The nanobody studied here covers a mostly helical surface on an XRE family transcriptional regulator from Oceanospirillales, where acidic and hydrophobic side chains lie beside short stretches of loop. All structures and binding effects below are inferred by computation, not observed.

Target, possibly a single domain of the protein: MGQLDTTRRSHVYELLKENAIGPEELAYCLGKEPKVMNAMLRQGSHLHISDDLARQIEQAFSKPAYWLDGELDSHDEPGSVTQH

Starting nanobody: QVQLVESGGGLVQPGGSLRLSCAASGSIRRILLMGWYRQAPGKQRELVAHIAIVGLTEYADSVKGRFTISRDNAKNTVYLQMNSLKPEDTAVYYCNEDRVYFDDSGNRYFRAGDSWGQGTQVTVSS

Computed backbone of the complex, before any changes:
């Protein structure tokens, strides 16, 4: 329940930091309500980040689909094929 | 950092049209809010139009209905189509990355970035 939202929130904060913007500015640029975005993104929030919103954020920042969800298989890149 | 380069200006007769371009390069990040500004000799720089990444637009009253701002997000490029040009539109036109801020009461306001390019001259005369 909360793990997908926690992962999405963390990745959105990475995007915000990289682009030097805050949640309210992101909301404006996406045509969303700033206070709703603040509530979704604050640490410890229980609010869901919908699939539709996640895809919109990814597109706005030129990220591949599902980049926010942490299923980018990137966890298999370094050392994942190490034989034991 | 993002580098912004204006182009497309020129000399045109009243009633004519021009299309300005603002190309971003250097940085890979998307520009979420972009504005066109203009400055006539002896006047302060003024906002002409801005566009958000989702396509929301706002225009200065003096150009509304005559100018159209658009963007190609894949190219990080913003355009200003200027139709029905008047001598009063004569100015150097600049693009800049805009920022939007919210105060404690939730009011929003905009601010252009601190750095400006060379601009592109638009001259409307007979």
């Amino acid at each position: 329940m909360g793990q997908l939202d926690t992962t999405r929130r963390s990745h959105v904060y990475e995007l915000l930091k990289e682009n030097a913007i805050g949640p309210e500015e992101l909301a404006y640029c996406l045509g969303k309500e700033p206070k709703v975005m603040n509530a979704m993104l604050r640490q410890g929030s229980h609010l869901h980040i919908s699939d539709d919103l996640a895809r919109q954020i990814e597109q706005a920042f030129s990220k591949p689909a599902y980049w926010l969800d942490g299923e980018l298989d990137s966890h298999d890149e370094p050392g994942s094929v190490t034989q034991h | 950092q993002v580098q912004l380069v204006e182009s497309g200006g020129g000399l045109v007769q009243p009633g004519g049209s021009l299309r300005l371009s603002c190309a971003a390069s250097g940085s890979i990040r998307r520009i979420l809010l972009m504005g066109w500004y203009r400055q006539a000799p002896g006047k302060q720089r003024e906002l002409v139009a801005h566009i958000a990444i989702v396509g929301l637009t706002e225009y200065a009253d003096s150009v509304k209905g005559r100018f159209t701002i658009s963007r190609d997000n894949a190219k990080n490029t913003v355009y200003l189509q200027m139709n029905s040009l008047k001598p009063e539109d004569t100015a150097v036109y600049y693009c800049n990355e805009d920022r939007v801020y919210f105060d404690d009461s939730g009011n929003r306001y905009f601010r252009a970035g601190d750095s400006w390019g060379q601009g592109t001259q638009v001259t409307v005369s007979s």

Numbering runs sequentially along each chain and follows no antibody scheme. Substitutions are always in the binder, and each variant is built on and compared with the running best, initially the starting nanobody.

## Variant 1

Is p.Arg30Ile/p.Ala52Thr/p.Val54Ile predicted to outperform the starting nanobody? Yes, and it becomes the running best.

In CDR1, Arg30 lies against target Ala60, Phe61 and Ser62 and hydrogen-bonds to the serine, whereas Ile30 keeps only Phe61. In CDR2, the larger Thr52 and Ile54 retain their predecessors' partners, target Cys29 and Leu30 respectively. A snugger hydrophobic fit may outweigh the lost bond, but no single substitution can be credited.

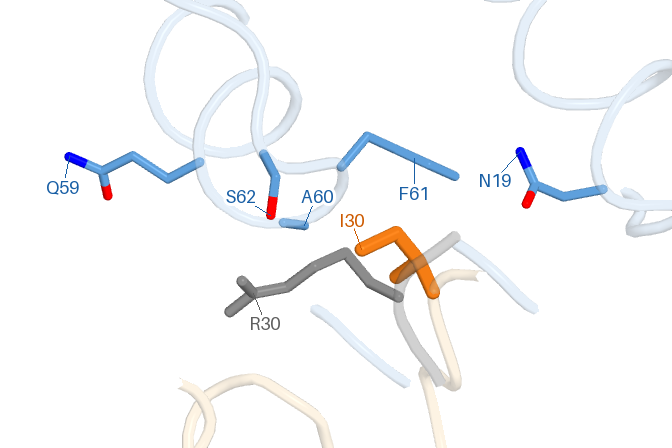
p.Arg30Ile beside target Ala60, Phe61 and Ser62, with the old side chain gray, the new one orange and target residues blue. These views use one predicted model apiece and draw its polar contacts as dashes; the discussion ignores those that don't recur across predictions.

## Variant 2

True or false: p.Ile53Trp/p.Glu58Phe/p.Arg99Lys raises predicted affinity? False; it falls.

Trp53 extends beyond target Ala60 to Leu30 and Gln59, but Phe58 cannot make Glu58's hydrogen bond to target Tyr28. In CDR3, Lys99 preserves arginine's salt bridge to target Glu25 and bond to the Ala20 backbone, yet no longer packs against Glu25. Binder Val100 also loses its backbone bond to Glu25. These losses plausibly outweigh the added contacts.

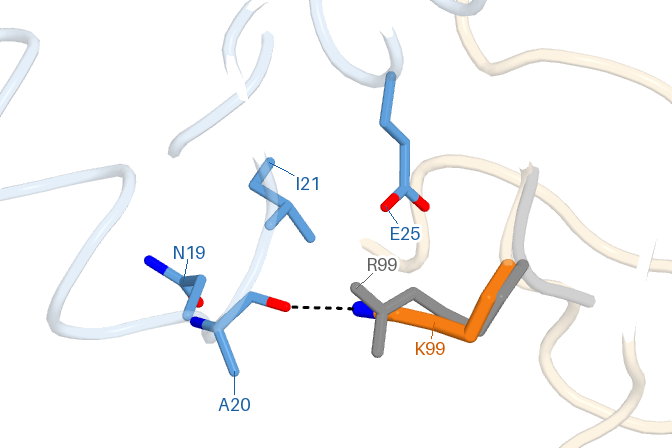
p.Arg99Lys near target Ala20 and Glu25.

## Variant 3

Is p.Ile53Met bad news for modelled binding? Yes, it is.

Both side chains touch target Ala60, so the contacts do not explain the drop. Branched isoleucine may hold CDR2 more firmly than flexible methionine.

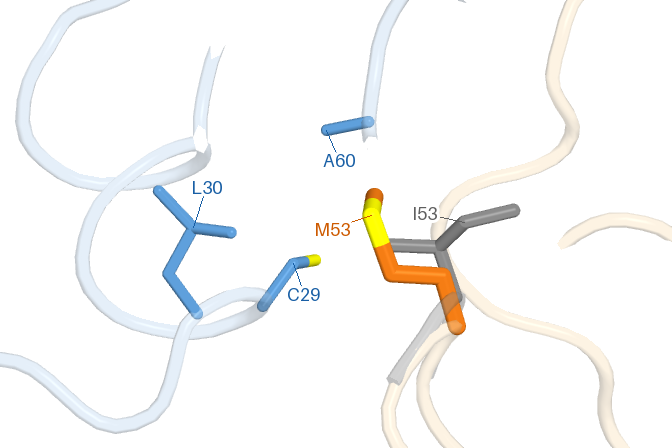
p.Ile53Met near target Cys29, Leu30 and Ala60.

## Variant 4

Is it correct that p.Arg99Asn outperforms the running best in predicted binding? No, it underperforms.

Arg99 lies along target Glu25, pairs with its charge and bonds to the Ala20 backbone. Short, neutral asparagine only grazes Glu25, suggesting that this position needs both reach and positive charge.

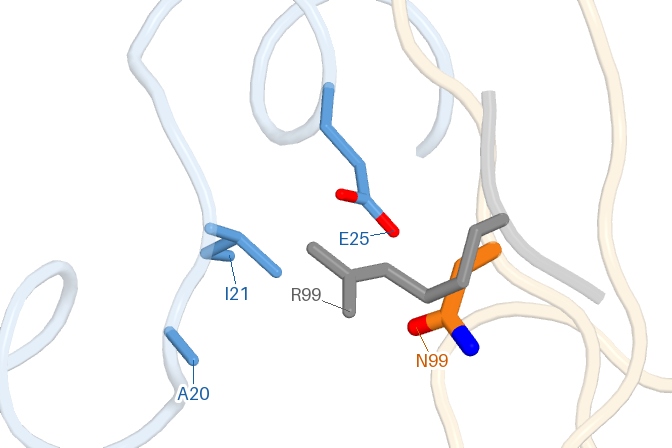
p.Arg99Asn near target Ala20, Ile21 and Glu25.

## Variant 5

True or false: p.Phe102Ala/p.Phe110Val boosts computed affinity? False; it drops sharply.

Both CDR3 rings rest on target Tyr28, and Phe102 also meets Glu24 and Pro34. With small side chains replacing them, no reliable binding arrangement emerges, probably because so much aromatic surface disappears at once.

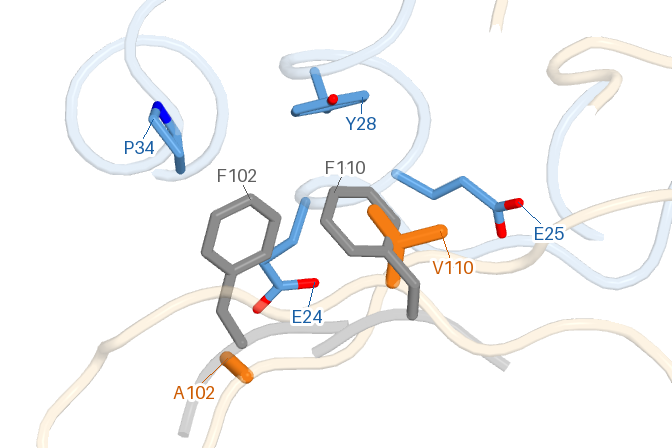
p.Phe102Ala/p.Phe110Val around target Glu24, Tyr28 and Pro34.

## Variant 6

Does p.Leu32Trp/p.Thr52Ile/p.Ile54Val spell trouble for predicted binding? Yes, serious trouble.

Binder Leu32 and Thr52 both meet target Cys29, while Ile54 meets Leu30. The variant cannot be placed confidently on the target. Valine at 54 is already present in the starting design, so crowding from the two enlarged residues is a likelier, though unproven, cause.

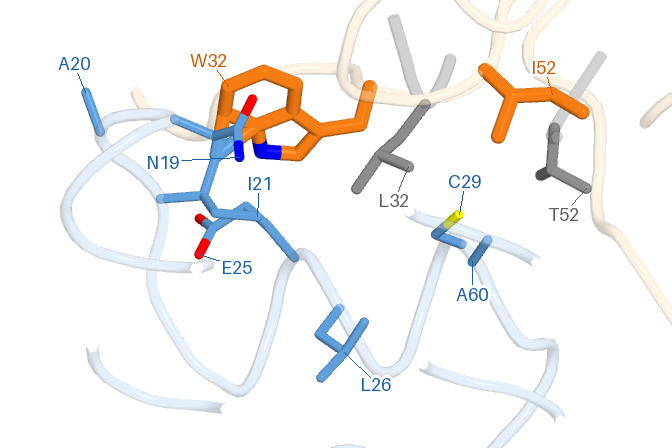
p.Leu32Trp/p.Thr52Ile near target Ile21, Leu26 and Cys29.

## Variant 7

Is p.Asp98Asn expected to bind better than the running best? Yes, and it is carried forward.

This CDR3 position only brushes target Glu25 with either residue, so no new contact explains the gain. Removing a negative charge near an acidic surface may ease repulsion.

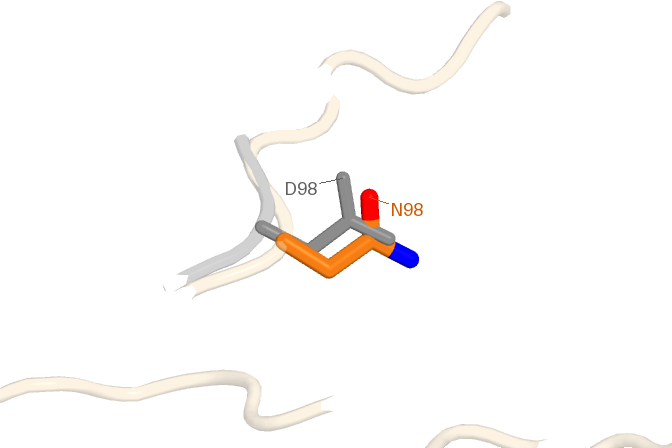
p.Asp98Asn, with no target residue close enough to be drawn.

## Variant 8

True or false: p.Leu32Arg increases predicted affinity? False; it falls steeply.

Leu32 now nestles against target Ile21, Leu26 and Cys29. Arginine leaves no dependable model of the complex, presumably because this hydrophobic patch offers its charge no partner.

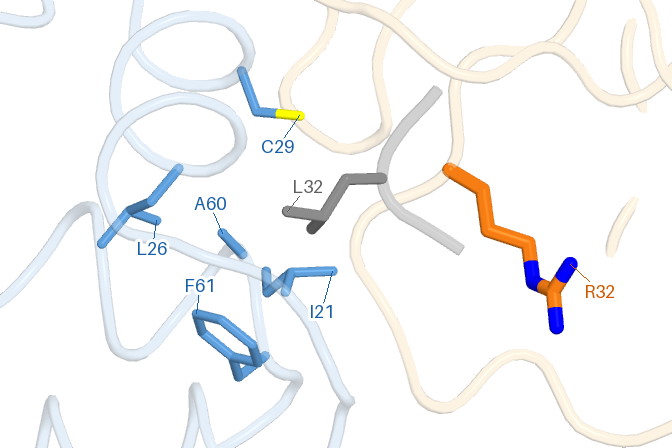
p.Leu32Arg near target Ile21, Leu26 and Cys29.

## Variant 9

Is p.Arg29Leu/p.Glu58Asp/p.Phe102Leu bad news for computed binding? Yes, it weakens.

Binder position 29 skims target Asn19 before and after. The shorter Asp58 loses glutamate's hydrogen bond to target Tyr28, and Leu102 keeps Glu24 and Pro34 but also leaves Tyr28. Although binder Thr52 gains contact with that tyrosine, the grip on it probably loosens overall.

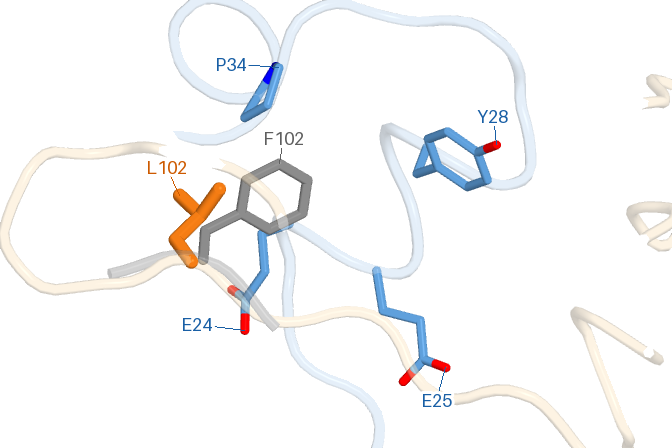
p.Phe102Leu near target Glu24, Tyr28 and Pro34.

## Variant 10

Does p.Ile54Arg/p.Asn98Pro/p.Val100Leu beat the running best in modelled binding? No, it trails far behind.

Arg54 keeps target Leu30 and adds Gln56, while Pro98 remains marginal to Glu25. Leu100 still lies against Glu25 and Tyr28 but lacks Val100's backbone bond to Glu25. Despite gains elsewhere, binder Arg99 stops packing against Glu25 and Leu33 leaves Tyr28. Proline may distort CDR3, though its effect is not isolated.

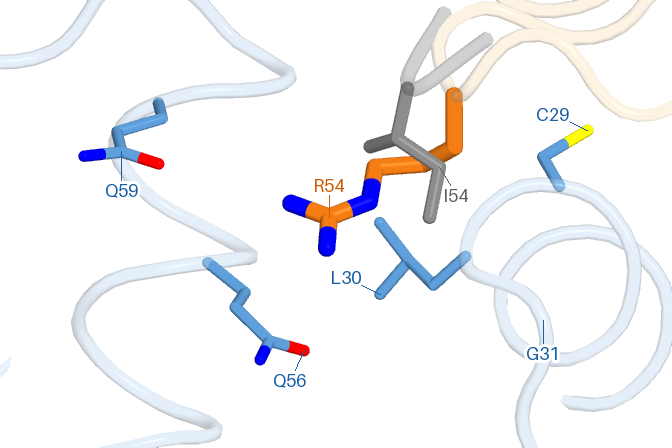
p.Ile54Arg near target Leu30 and Gln56.

## Variant 11

True or false: p.Leu56Phe improves predicted affinity? False; it declines.

Leu56 in CDR2 lightly touches target Leu30 and Gly31, whereas the ring settles against Gly31. The contacts leave the decline unexplained, showing that closer packing need not help.

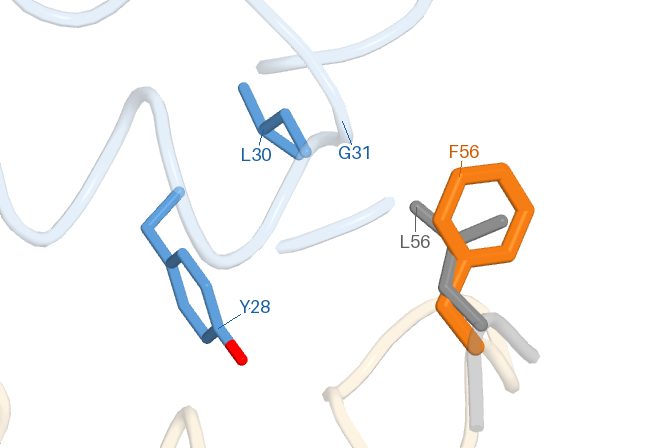
p.Leu56Phe near target Leu30 and Gly31.

## Variant 12

Is p.Thr52Pro expected to harm binding? Yes, it is.

In the running best, Thr52 both touches target Cys29 and hydrogen-bonds to its backbone. Proline keeps the touch but has no donor for the bond. Binder Ile54 gains a backbone bond to Cys29 while Leu32 loses target Ile21, an apparently unfavorable exchange.

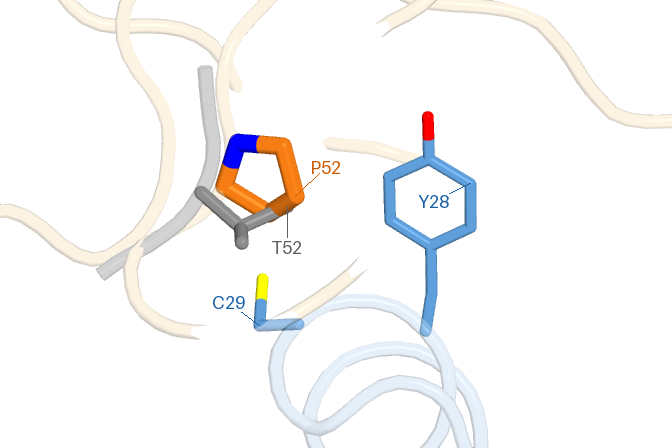
p.Thr52Pro near target Tyr28 and Cys29.

## Variant 13

Is p.Leu32Asp/p.Ile53Ala/p.Phe110Leu predicted to outperform the running best? No, it underperforms by a wide margin.

Asp32 abandons target Ile21 and Leu26 and scarcely reaches Cys29. Ala53 loses target Ala60, and Leu110 loses Tyr28. Binder Ile31 moves onto Ile21 and Cys29, and Arg29 forms a salt bridge with target Glu25, but this seemingly cannot replace the lost hydrophobic packing.

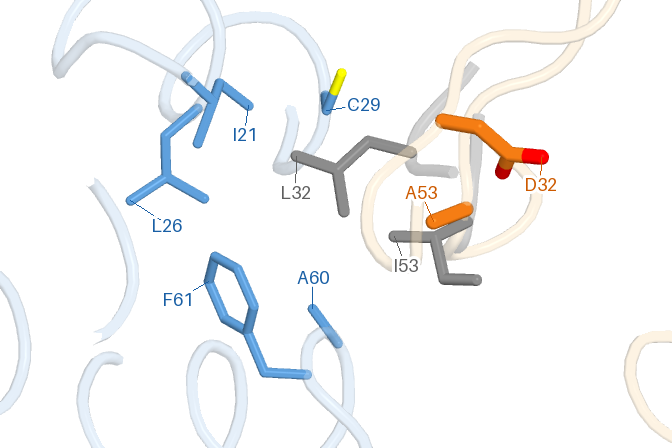
p.Leu32Asp/p.Ile53Ala near target Ile21, Leu26, Cys29 and Ala60.

## Variant 14

True or false: p.Arg29Pro/p.Ile53Leu/p.Phe110Leu lifts computed affinity? False; it drops greatly.

Pro29 gives up a faint contact with target Asn19, while Leu53 retains Ala60. Leu110 again fails to hold target Tyr28, although binder Arg108 gains a hydrogen bond to it. The missing ring is a recurring suspect, but proline could also disturb CDR1.

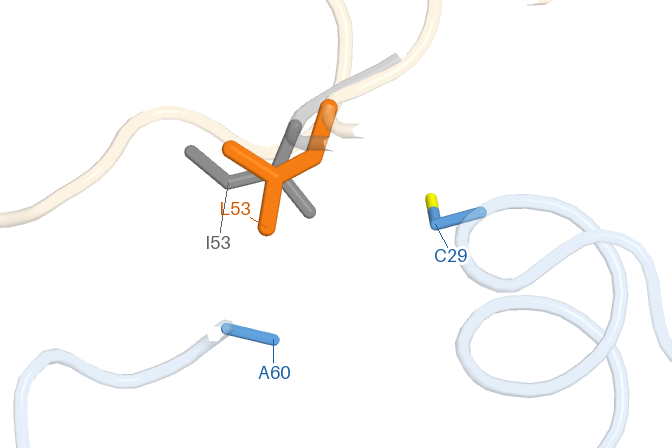
p.Ile53Leu near target Cys29 and Ala60.

## Variant 15

Is p.Ile28Ser/p.Leu32Trp bad news for predicted binding? It is neither good nor bad, and the running best stands.

CDR1 position 28 has no lasting target contact either way. Trp32 keeps target Ile21, Leu26 and Cys29 and adds Ala60 and Phe61, while binder Ile53 loses Ala60. Tryptophan can therefore fit, and is unlikely to explain variant 6 alone.

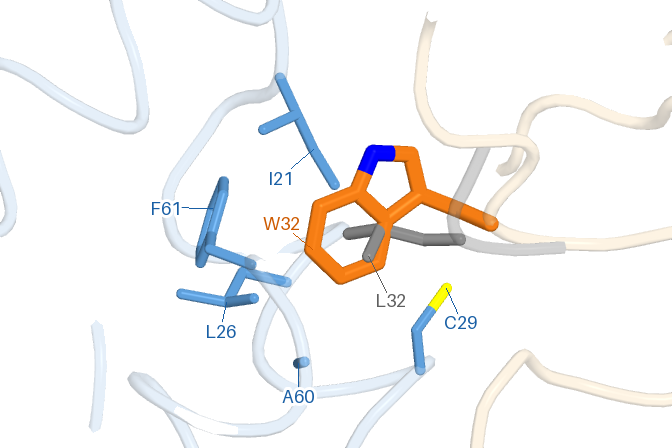
p.Leu32Trp near target Ile21, Leu26, Cys29, Ala60 and Phe61.

## Variant 16

Does p.Ile28Ser alone outperform the running best in modelled binding? Yes, and it is kept.

Neither residue steadily touches the target, so contacts offer no explanation. Serine may suit an exposed position or relax the loop. The comparison with variant 15 suggests that Trp32 cancels this benefit.

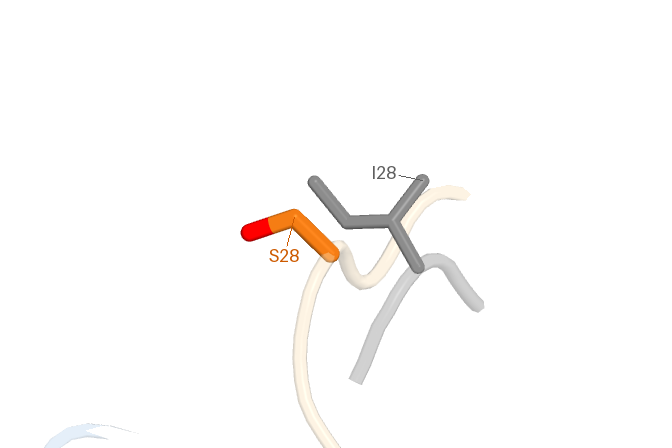
p.Ile28Ser, with no target residue near enough to appear.

## Variant 17

True or false: p.Ile30Thr/p.Leu32Met raises predicted affinity? True, and both substitutions are carried forward.

Thr30 preserves Ile30's backbone bond to target Asn19 and its contact with Phe61, but stops packing against Asn19. Met32 keeps target Cys29 and Phe61 while releasing Ile21 and Leu26. Shrinking contacts do not explain the gain. Polar threonine may suit the interface edge, or flexible methionine may fit with less strain.

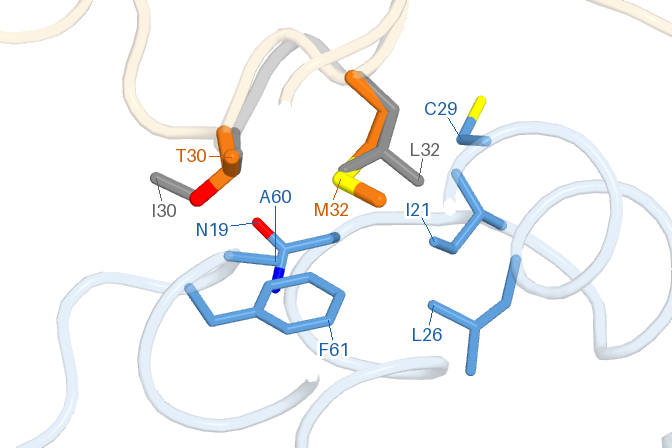
p.Leu32Met/p.Ile30Thr near target Asn19, Cys29 and Phe61.

## Variant 18

Is p.Phe102Arg/p.Arg108His bad news for computed binding? Yes, very bad.

Arg102 trades phenylalanine's packing against target Glu24, Tyr28 and Pro34 for a salt bridge to Glu24. His108 keeps arginine's contact with Tyr28, adds Pro34 and bonds to Glu24. Meanwhile, binder His50 and Glu58 lose their hydrogen bonds to Tyr28. The new contacts apparently cannot repay the disruption around this tyrosine.

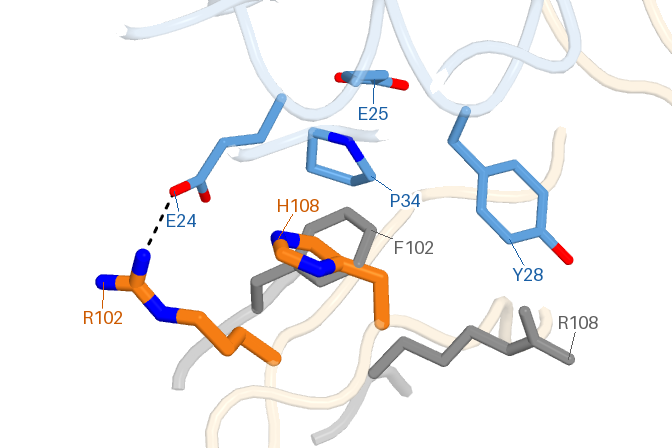
p.Phe102Arg/p.Arg108His near target Glu24, Tyr28 and Pro34.

## Variant 19

Is p.Arg108Leu predicted to outperform the running best? No, performance is on par, and Arg108 stays.

Leucine lies against target Tyr28 as arginine does, although binder Glu58 loses its bond to that tyrosine. Position 108 seems to contribute more through packing than through charge.

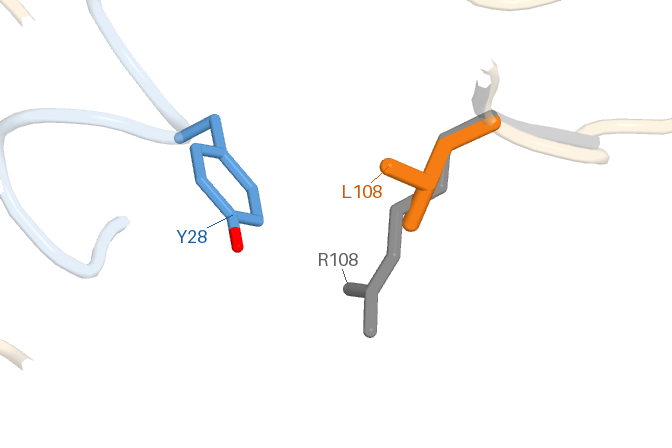
p.Arg108Leu beside target Tyr28.

## What this target wants

The best design overall is variant 17, which differs from the start by p.Ile28Ser/p.Arg30Thr/p.Leu32Met/p.Ala52Thr/p.Val54Ile/p.Asp98Asn. It is predicted to bind far better than the starting nanobody, with a confidently modelled interface.

Final nanobody: QVQLVESGGGLVQPGGSLRLSCAASGSSRTIMLMGWYRQAPGKQRELVAHITIIGLTEYADSVKGRFTISRDNAKNTVYLQMNSLKPEDTAVYYCNENRVYFDDSGNRYFRAGDSWGQGTQVTVSS

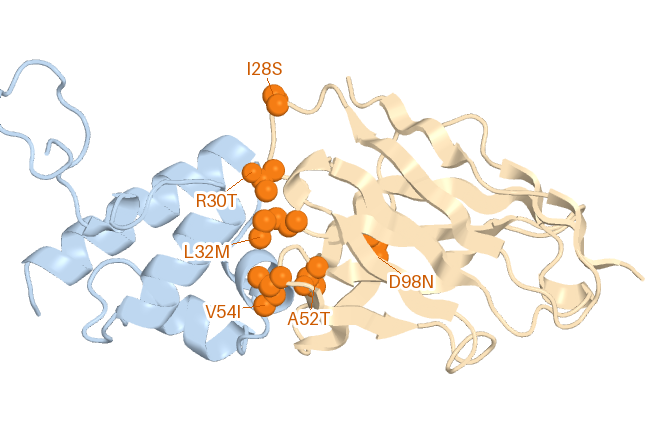
The final complex, with the target pale blue, the binder pale orange and side chains that differ from the start as orange spheres.

The predictions favor surrounding target Tyr28. Binder Phe102 and Phe110 supply aromatic rings, Leu33, Val100 and Arg108 add packing, and His50 and Glu58 provide hydrogen bonds. Every variant replacing either phenylalanine fares worse, though always alongside other substitutions. At target Glu25, the predictions favor the long, positive Arg99 and the backbone bond from Val100, with neutral asparagine rather than aspartate at binder position 98.

Around target Cys29, Leu30, Ala60 and Phe61, they favor moderately sized hydrophobic residues: methionine or leucine at binder position 32, and isoleucine at 53 and 54. Threonine at 52 adds a bond to the Cys29 backbone. Serine suits binder position 28, and threonine is accommodated at 30.

They argue against charge at binder position 32, proline at 52, methionine at 53, phenylalanine at 56 and a short, neutral residue at 99. Extra bulk or a new salt bridge is not expected to compensate for disturbing the contacts around target Tyr28 and Glu25.